# Substitutions in a minibinder against a bacterial polyketide cyclase

Target, a bacterial polyketide cyclase: MKEYRFVDHWYIKAPIEVVYNHVADPRTYATWWPSYDSVRVLKDVPYPHVGGQVELIVKSPFGYRLRLEVETAEADPPTYLKTVSRGQLAGTGIWKFSQEGDTTHAEWTWIVRSDHPVLNRLEWIAKPIFALSHVLASGKGHRGLKQLLETSQEAVPAS

Starting minibinder, 64 residues: NNMTVEELLKLAKQWVRDQKKMGVDYPHADGFLEAIAVIAAKKMGFTKEEKDRIFEELKKEANA

This is the structural model for those sequences.
């Protein structure tokens, strides 16, 4: 079993509550995070969704798809979210949010484990591919959420 | 690691087959297959000919 750790920083010019609610609700991902093909609710739990579960289909920048089951393990809105994933890539997602002026800073720690026998024997190939896939997916999510929330808040209303 | 081209191909073909079982659409996955070949060649010191062979064999497996 191999473990990989990544840390990302997102900066979004929007209120912390709005940023948190989009990140914490995977049902919104298809509208702003191009890496996600579909979201299916497996276990619906009222806000803040602790114990809730979804199925996510993630489209790799390399053309392959991963099926993940994601549970909201812990939540302290609007500053903290912990998710646990199962499936092809078992892992933990930790999000910490802070309001810095008009900008929300989201820190995302992604800890992924692989117990796939073939991938573990080819870890020295898989690790660079996972790292690149994560960097690209994180960049698309960061840009997509900025485009959704900053454009919507700055748009001049139609007459 | 003393892995030969043949041993690598056996494992990498299995990786490709497992991804196909999950519904991966390989017509647009050449970049993934090439990344495997390039990384393997760089790490193991394979020749350009061996790298090209790995890529082509994985393409055949993906399209099988």
């Amino acid at each position: 079993m191999k473990e990989y750790r990544f840390v990302d920083h997102w900066y979004i010019k929007a209120p912390i509550e709005v940023v948190y609610n989009h990140v914490a609700d995977p049902r919104t991902y298809a509208t702003w995070w191009p890496s996600y093909d579909s979201v299916r609710v497996l276990k619906d739990v009222p806000y803040p969704h602790v114990g809730g579960q979804v199925e996510l289909i993630v489209k790799s920048p390399f053309g392959y798809r991963l099926r993940l089951e994601v549970e909201t393990a812990e939540a302290d809105p609007p500053t903290y979210l912990k998710t646990v994933s199962r499936g092809q890539l078992a892992g933990t997602g930790i999000w910490k949010f802070s309001q810095e002026g008009d900008t929300t800073h989201a820190e995302w720690t992604w800890i992924v484990r692989s117990d796939h026998p073939v991938l573990n024997r080819l870890e020295w190939i898989a690790k660079p591919i996972f790292a690149l896939s994560h960097v690209l997916a994180s960049g698309k999510g960061h840009r997509g959420l900025k485009q959704l929330l900053e454009t919507s808040q700055e748009a001049v209303p139609a007459s | 690691n003393n892995m030969t081209v043949e041993e690598l191909l056996k494992l990498a073909k299995q990786w490709v087959r497992d991804q196909k079982k999950m519904g991966v659409d390989y017509p647009h996955a050449d970049g993934f297959l090439e990344a495997i070949a390039v990384i393997a060649a760089k790490k193991m010191g394979f020749t350009k000919e061996e790298k090209d062979r790995i890529f082509e064999e994985l393409k055949k497996e993906a399209n099988a």

The target site combines a largely hydrophobic helical stretch, from V118 to F130, with strand residues G63 to L66 and loop residues including F62, Q88 and H116. The binder meets it mainly through helix 1, helix 2 and the loop between them. All structures and effects on binding described here are computed predictions, not measurements.

Each variant is compared with its parent, the best design so far, and every substitution is in the binder.

## Q14F

Does Q14F do anything to binding at all? Yes, it is predicted to weaken it. In helix 1, both glutamine and phenylalanine rest against target V118, so the ring finds no new partner. Elsewhere, binder A29 reaches target Y64, but binder L8 loses target W124 and binder I39 loses target P128. The bulkier residue may disturb how the helices sit.

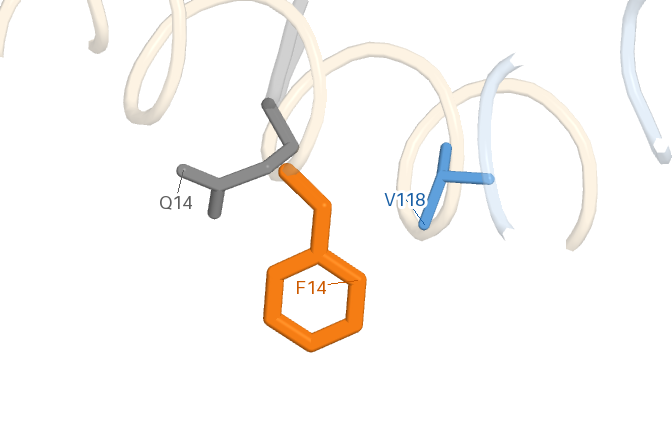
Q14F beside target V118, with the old side chain in gray, the new one in orange and the target in blue. Throughout, dashed lines are the polar contacts of just the one model drawn; the description keeps to bonds found in a majority of the models.

## L8V

How would you describe the impact of L8V on binding? Positive, according to the prediction. The smaller valine keeps this helix 1 position against target W124, while binder M3 loses touch with target L122. A compact hydrophobic group may fit better beside the tryptophan, though the contacts do not explain the gain. L8V is carried forward.

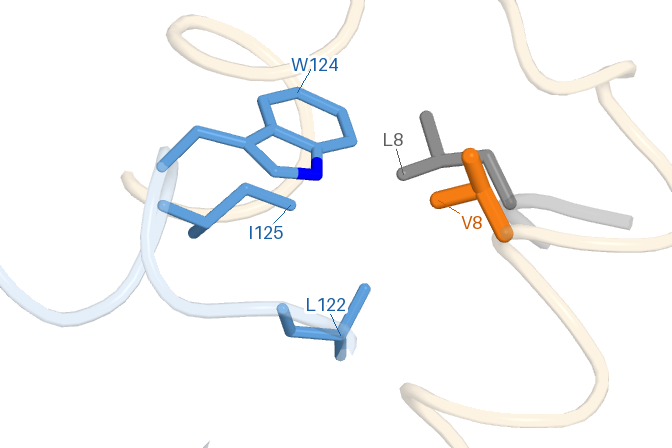
L8V with target L122, W124 and I125.

## Q19L/A40I

Is Q19L/A40I good or bad for binding? Very bad, the prediction suggests, and no reliable bound arrangement emerges. In the parent, Q19 in helix 1 only grazes target L66 and Q88, while A40 in helix 2 lies against target W124. A branched isoleucine could crowd that ring, but the pair does not isolate either substitution.

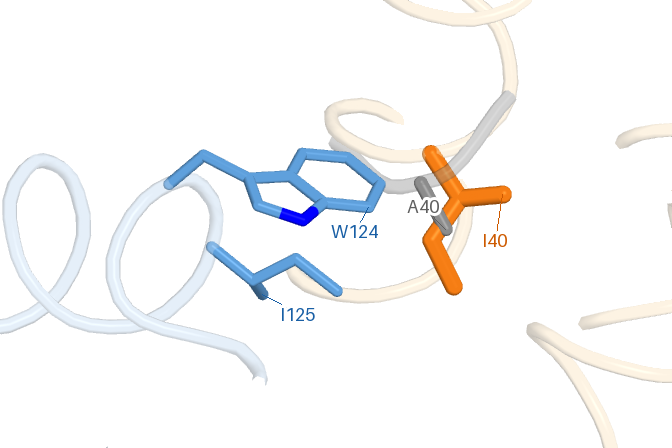
A40I near target W124 and I125.

## F32N

Does F32N leave binding unchanged? No, predicted binding drops sharply, and the binder cannot be placed with confidence. The parent's F32, in helix 2, nestles among target F62, Y64 and I129 and makes a backbone-to-backbone hydrogen bond with that F62. Small, polar asparagine probably cannot cover this hydrophobic patch.

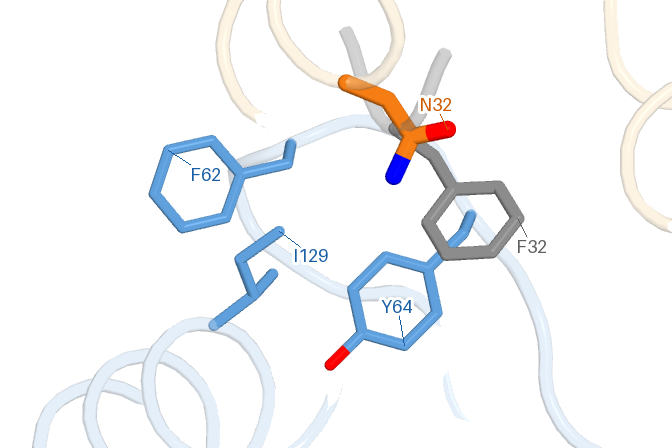
F32N among target F62, Y64 and I129.

## F32R/I39G

What impact does F32R/I39G have on binding strength? Computed strength falls steeply, leaving the pose uncertain. Arginine brings charge to the patch that binder F32 occupies. Glycine removes the side chain that meets target I125, P128 and I129, and may also loosen helix 2. Either could account for the loss.

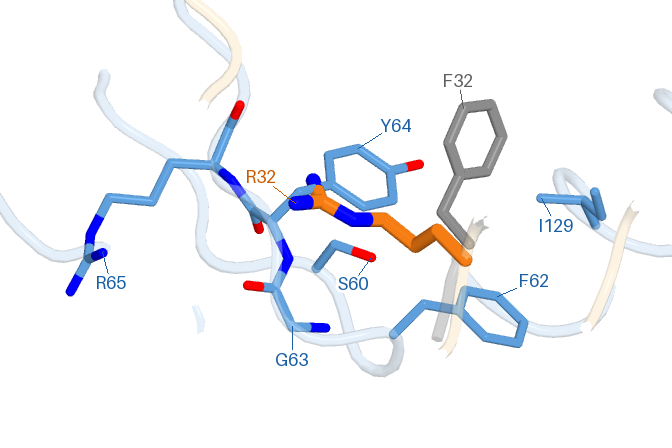
F32R, with the variant laid onto the parent's pose, near target F62, Y64, R65 and I129.

## Q19H

Would Q19H make this binder worse or better at binding the target? Neither, as modelled binding stays about the same. Histidine gives up glutamine's faint touch on target L66 and Q88. Nearby, binder D18 settles against target H116, binder V24 meets target L66, and binder M22 gains a backbone hydrogen bond with target Q88. These additions bring no clear advantage, so the parent stays.

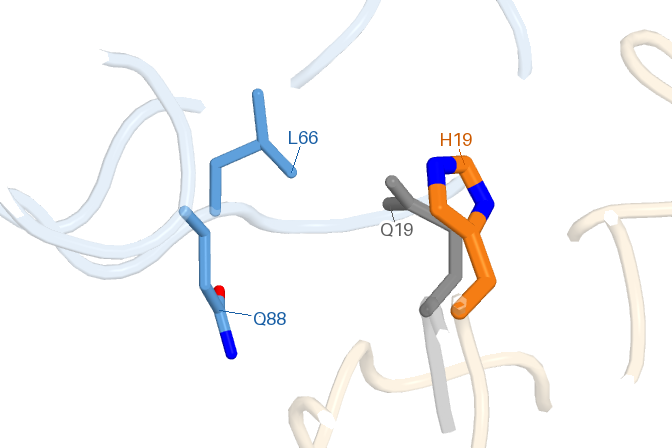
Q19H near target L66 and Q88.

## M44E

Does M44E affect binding at all? Yes, it greatly weakens predicted binding, and no trustworthy pose remains. The parent's M44, in helix 2, lies against target W124 along with binder V8, A40 and K43. Flexible, nonpolar methionine suits an aromatic surface, whereas glutamate would probably pay a cost for burying its charge.

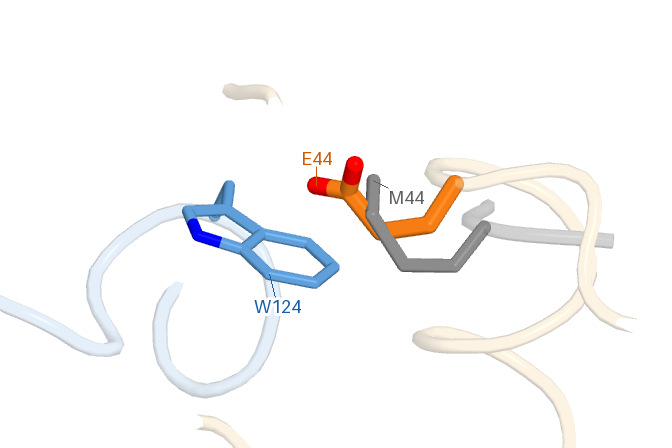
M44E beside target W124.

## Q19R/M22K

How would you describe the effect of Q19R/M22K on binding? Strongly negative, by prediction. The parent's M22, in helix 1, leans on target Q88, but neither new side chain holds a lasting contact. The binder shifts, although its D18 gains packing against target H116. Losing methionine may matter, as may repulsion between positive charges a helical turn apart.

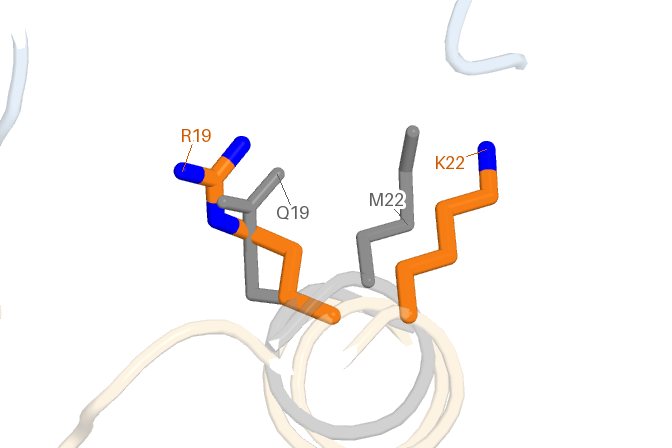
Q19R/M22K, with the parent laid onto the new pose and no target residue close enough to draw.

## F32Y

Good or bad for binding: F32Y? Bad, by a wide predicted margin. Tyrosine still meets target F62, Y64 and I129, but the backbone hydrogen bond with target F62 disappears. Binder M22 gains one with target Q88, which does not compensate. Accommodating the added hydroxyl may pull the backbone out of line.

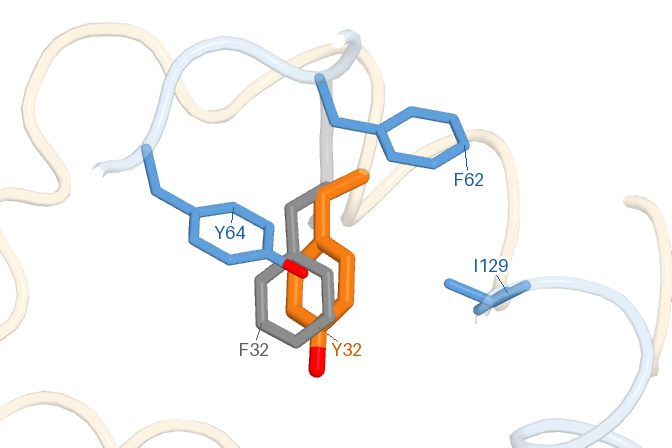
F32Y with target F62, Y64 and I129.

## Q19I/I39L

Does Q19I/I39L leave binding as it is? No, expected binding goes down a long way. Binder L39 retains isoleucine's partners, target I125, P128 and I129, and position 19 loses only marginal contacts, so the contacts hardly explain the drop. Altered branching could affect the fit at 39 or helix stability at 19.

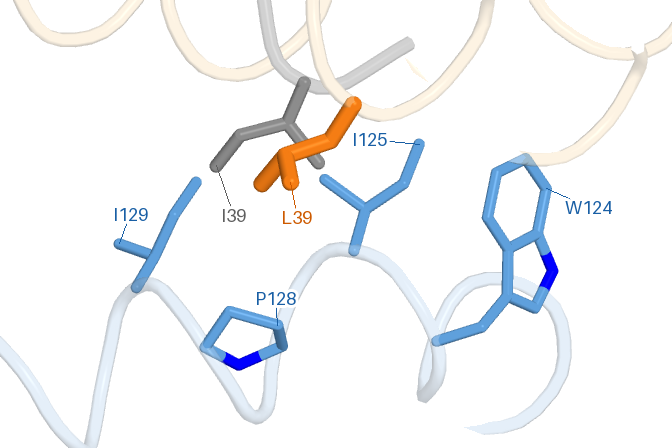
I39L beside target W124, I125, P128 and I129.

## L11A

What does L11A do to binding strength? Modelled strength decreases greatly, and the binder has no dependable placement. From helix 1, the parent's L11 spans target V118, R121 and L122. Alanine suits a helix but is probably too short to cover that surface.

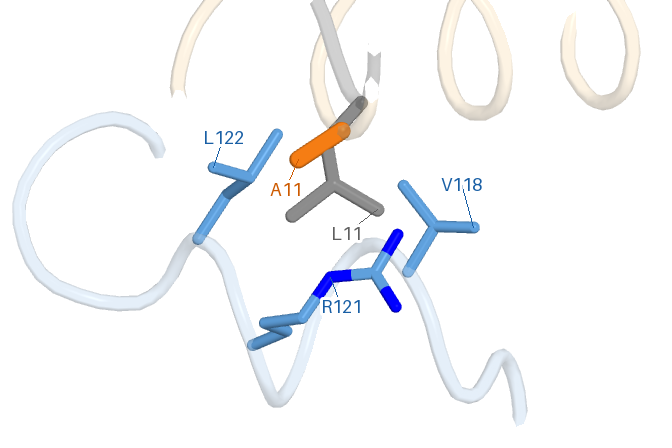
L11A facing target V118, R121 and L122.

## Q19L/Y26L

Hypothetically, would Q19L/Y26L make binding worse or better? Better, the prediction says. Neither leucine holds a steady target contact, nor does the loop tyrosine being replaced. Binder D18 gains packing against target H116, and binder M22 a backbone hydrogen bond with target Q88, but both also appear with the neutral Q19H. The benefit may lie in how helix 1 and the loop settle, and neither substitution can take sole credit.

Both are carried forward. Tolerance of L19 here also points toward A40I as the problem in Q19L/A40I.

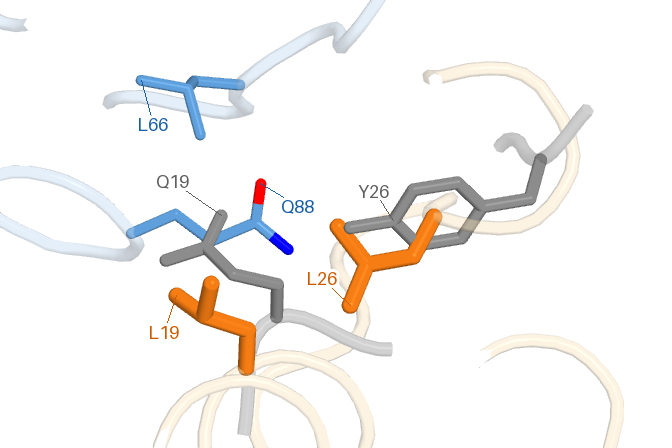
Q19L/Y26L with target L66 and Q88.

## F32L/I36L

Does F32L/I36L do anything to binding? Yes, it is predicted to weaken it severely. In helix 2, L32 touches target F62, Y64 and I129 but lacks the backbone hydrogen bond, while L36 keeps isoleucine's contact with target I125. Binder A35 loses target I129. The echo of F32Y suggests that exact shape matters at 32, although I36L may contribute.

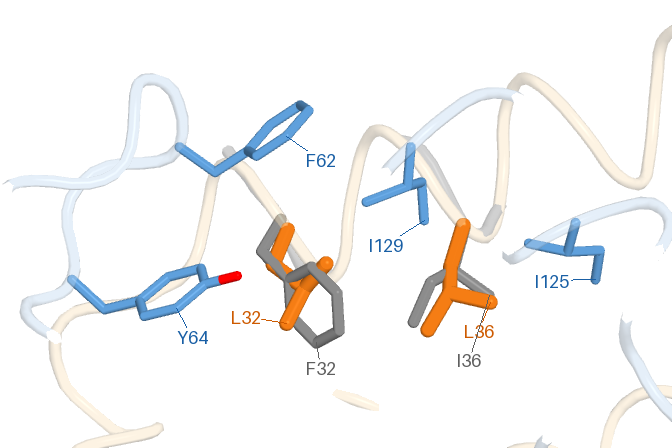
F32L/I36L with target F62, Y64, I125 and I129.

## P27R

How would you describe the impact of P27R on binding? Positive, as computed. Neither proline nor arginine at this loop position makes lasting contact with the target. However, binder D25 gains a backbone-to-backbone hydrogen bond with target R65, and binder A29 reaches target G63. Removing proline's constraint plausibly lets the loop lie along the target strand. P27R joins the parent.

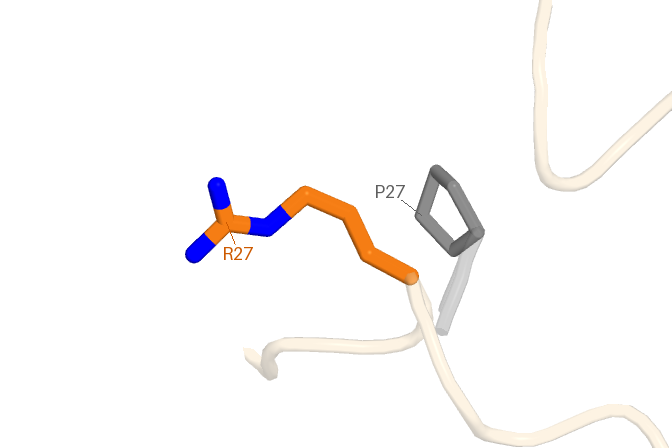
P27R, with no target residue near enough to draw.

## A29M

Is A29M good or bad for binding? Predicted to be very bad. The parent's loop alanine sits against target G63 and Y64. Methionine keeps only the latter, and the hydrogen bond between binder D25 and target R65 is lost. The longer side chain probably props the loop away from the strand.

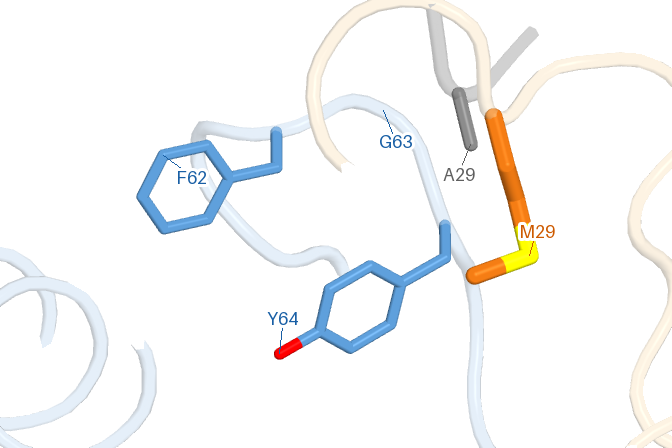
A29M beside target F62, G63 and Y64.

## W15F/V24E

Does W15F/V24E leave binding unchanged? No, modelled binding falls heavily, with no convincing pose. The parent's W15, in helix 1, reaches target L119, A126 and F130, while its loop residue V24 meets target L66 and Q88. A smaller ring could leave a gap, and glutamate would put charge beside a leucine. Their effects cannot be separated here.

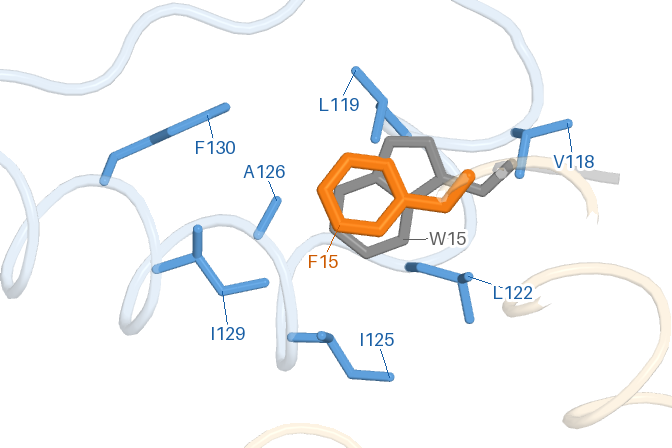
W15F amid target residues including L119, L122, A126 and F130.

## A29L/F32R

How does A29L/F32R affect binding strength? Predicted strength decreases sharply, and the bound arrangement is unresolved. Leucine adds bulk where alanine fits against target G63 and Y64, and arginine replaces the ring lying among target F62, Y64 and I129. Earlier variants make both changes suspect.

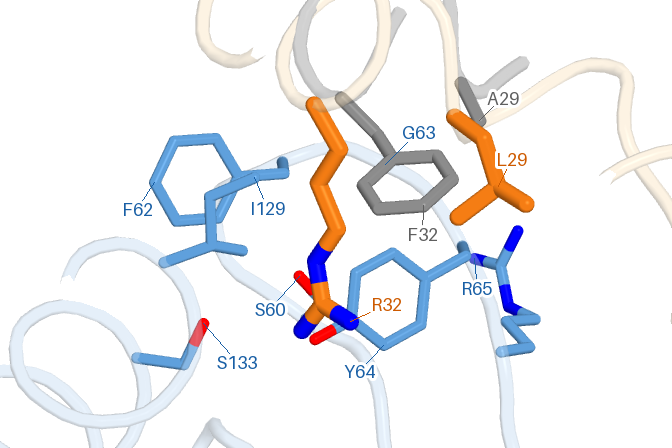
A29L/F32R, with the variant laid onto the parent's pose, near target F62, G63, Y64 and I129.

## The final design and what the target favors

The best design is L8V/Q19L/Y26L/P27R, with a confidently modelled interface and far better predicted binding than the start.

Final sequence: NNMTVEEVLKLAKQWVRDLKKMGVDLRHADGFLEAIAVIAAKKMGFTKEEKDRIFEELKKEANA

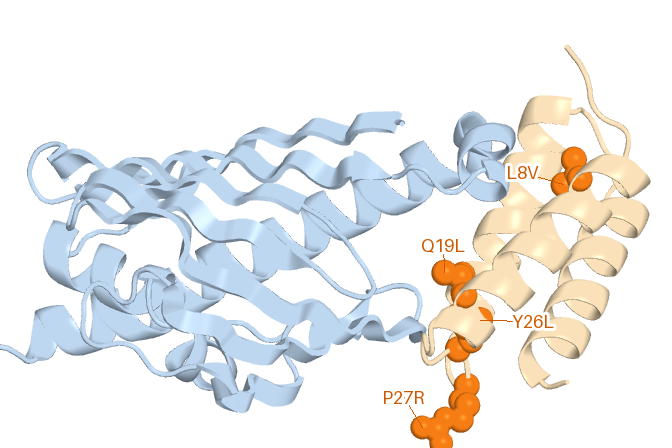
The final complex, with the target in pale blue, the binder in pale orange and the side chains of L8V/Q19L/Y26L/P27R as orange spheres.

The predictions favor closely fitted hydrophobic side chains. On the binder, that means phenylalanine at 32 against target F62, Y64 and I129, leucine at 11 across target V118, R121 and L122, and valine at 8 and methionine at 44 against target W124. Binder W15, V24, I36, I39 and A40 also line the interface and seem worth keeping, though they are changed only in pairs.

Along the target strand, the predictions favor a binder loop that can approach closely enough for backbone hydrogen bonding, with small alanine at 29 and arginine over proline at 27. Leucines at 19 and 26 help as a pair, apparently indirectly. The predictions argue against charge at hydrophobic contacts, extra bulk at 14 or 29, a shortened side chain at 11, and even conservative replacements for F32.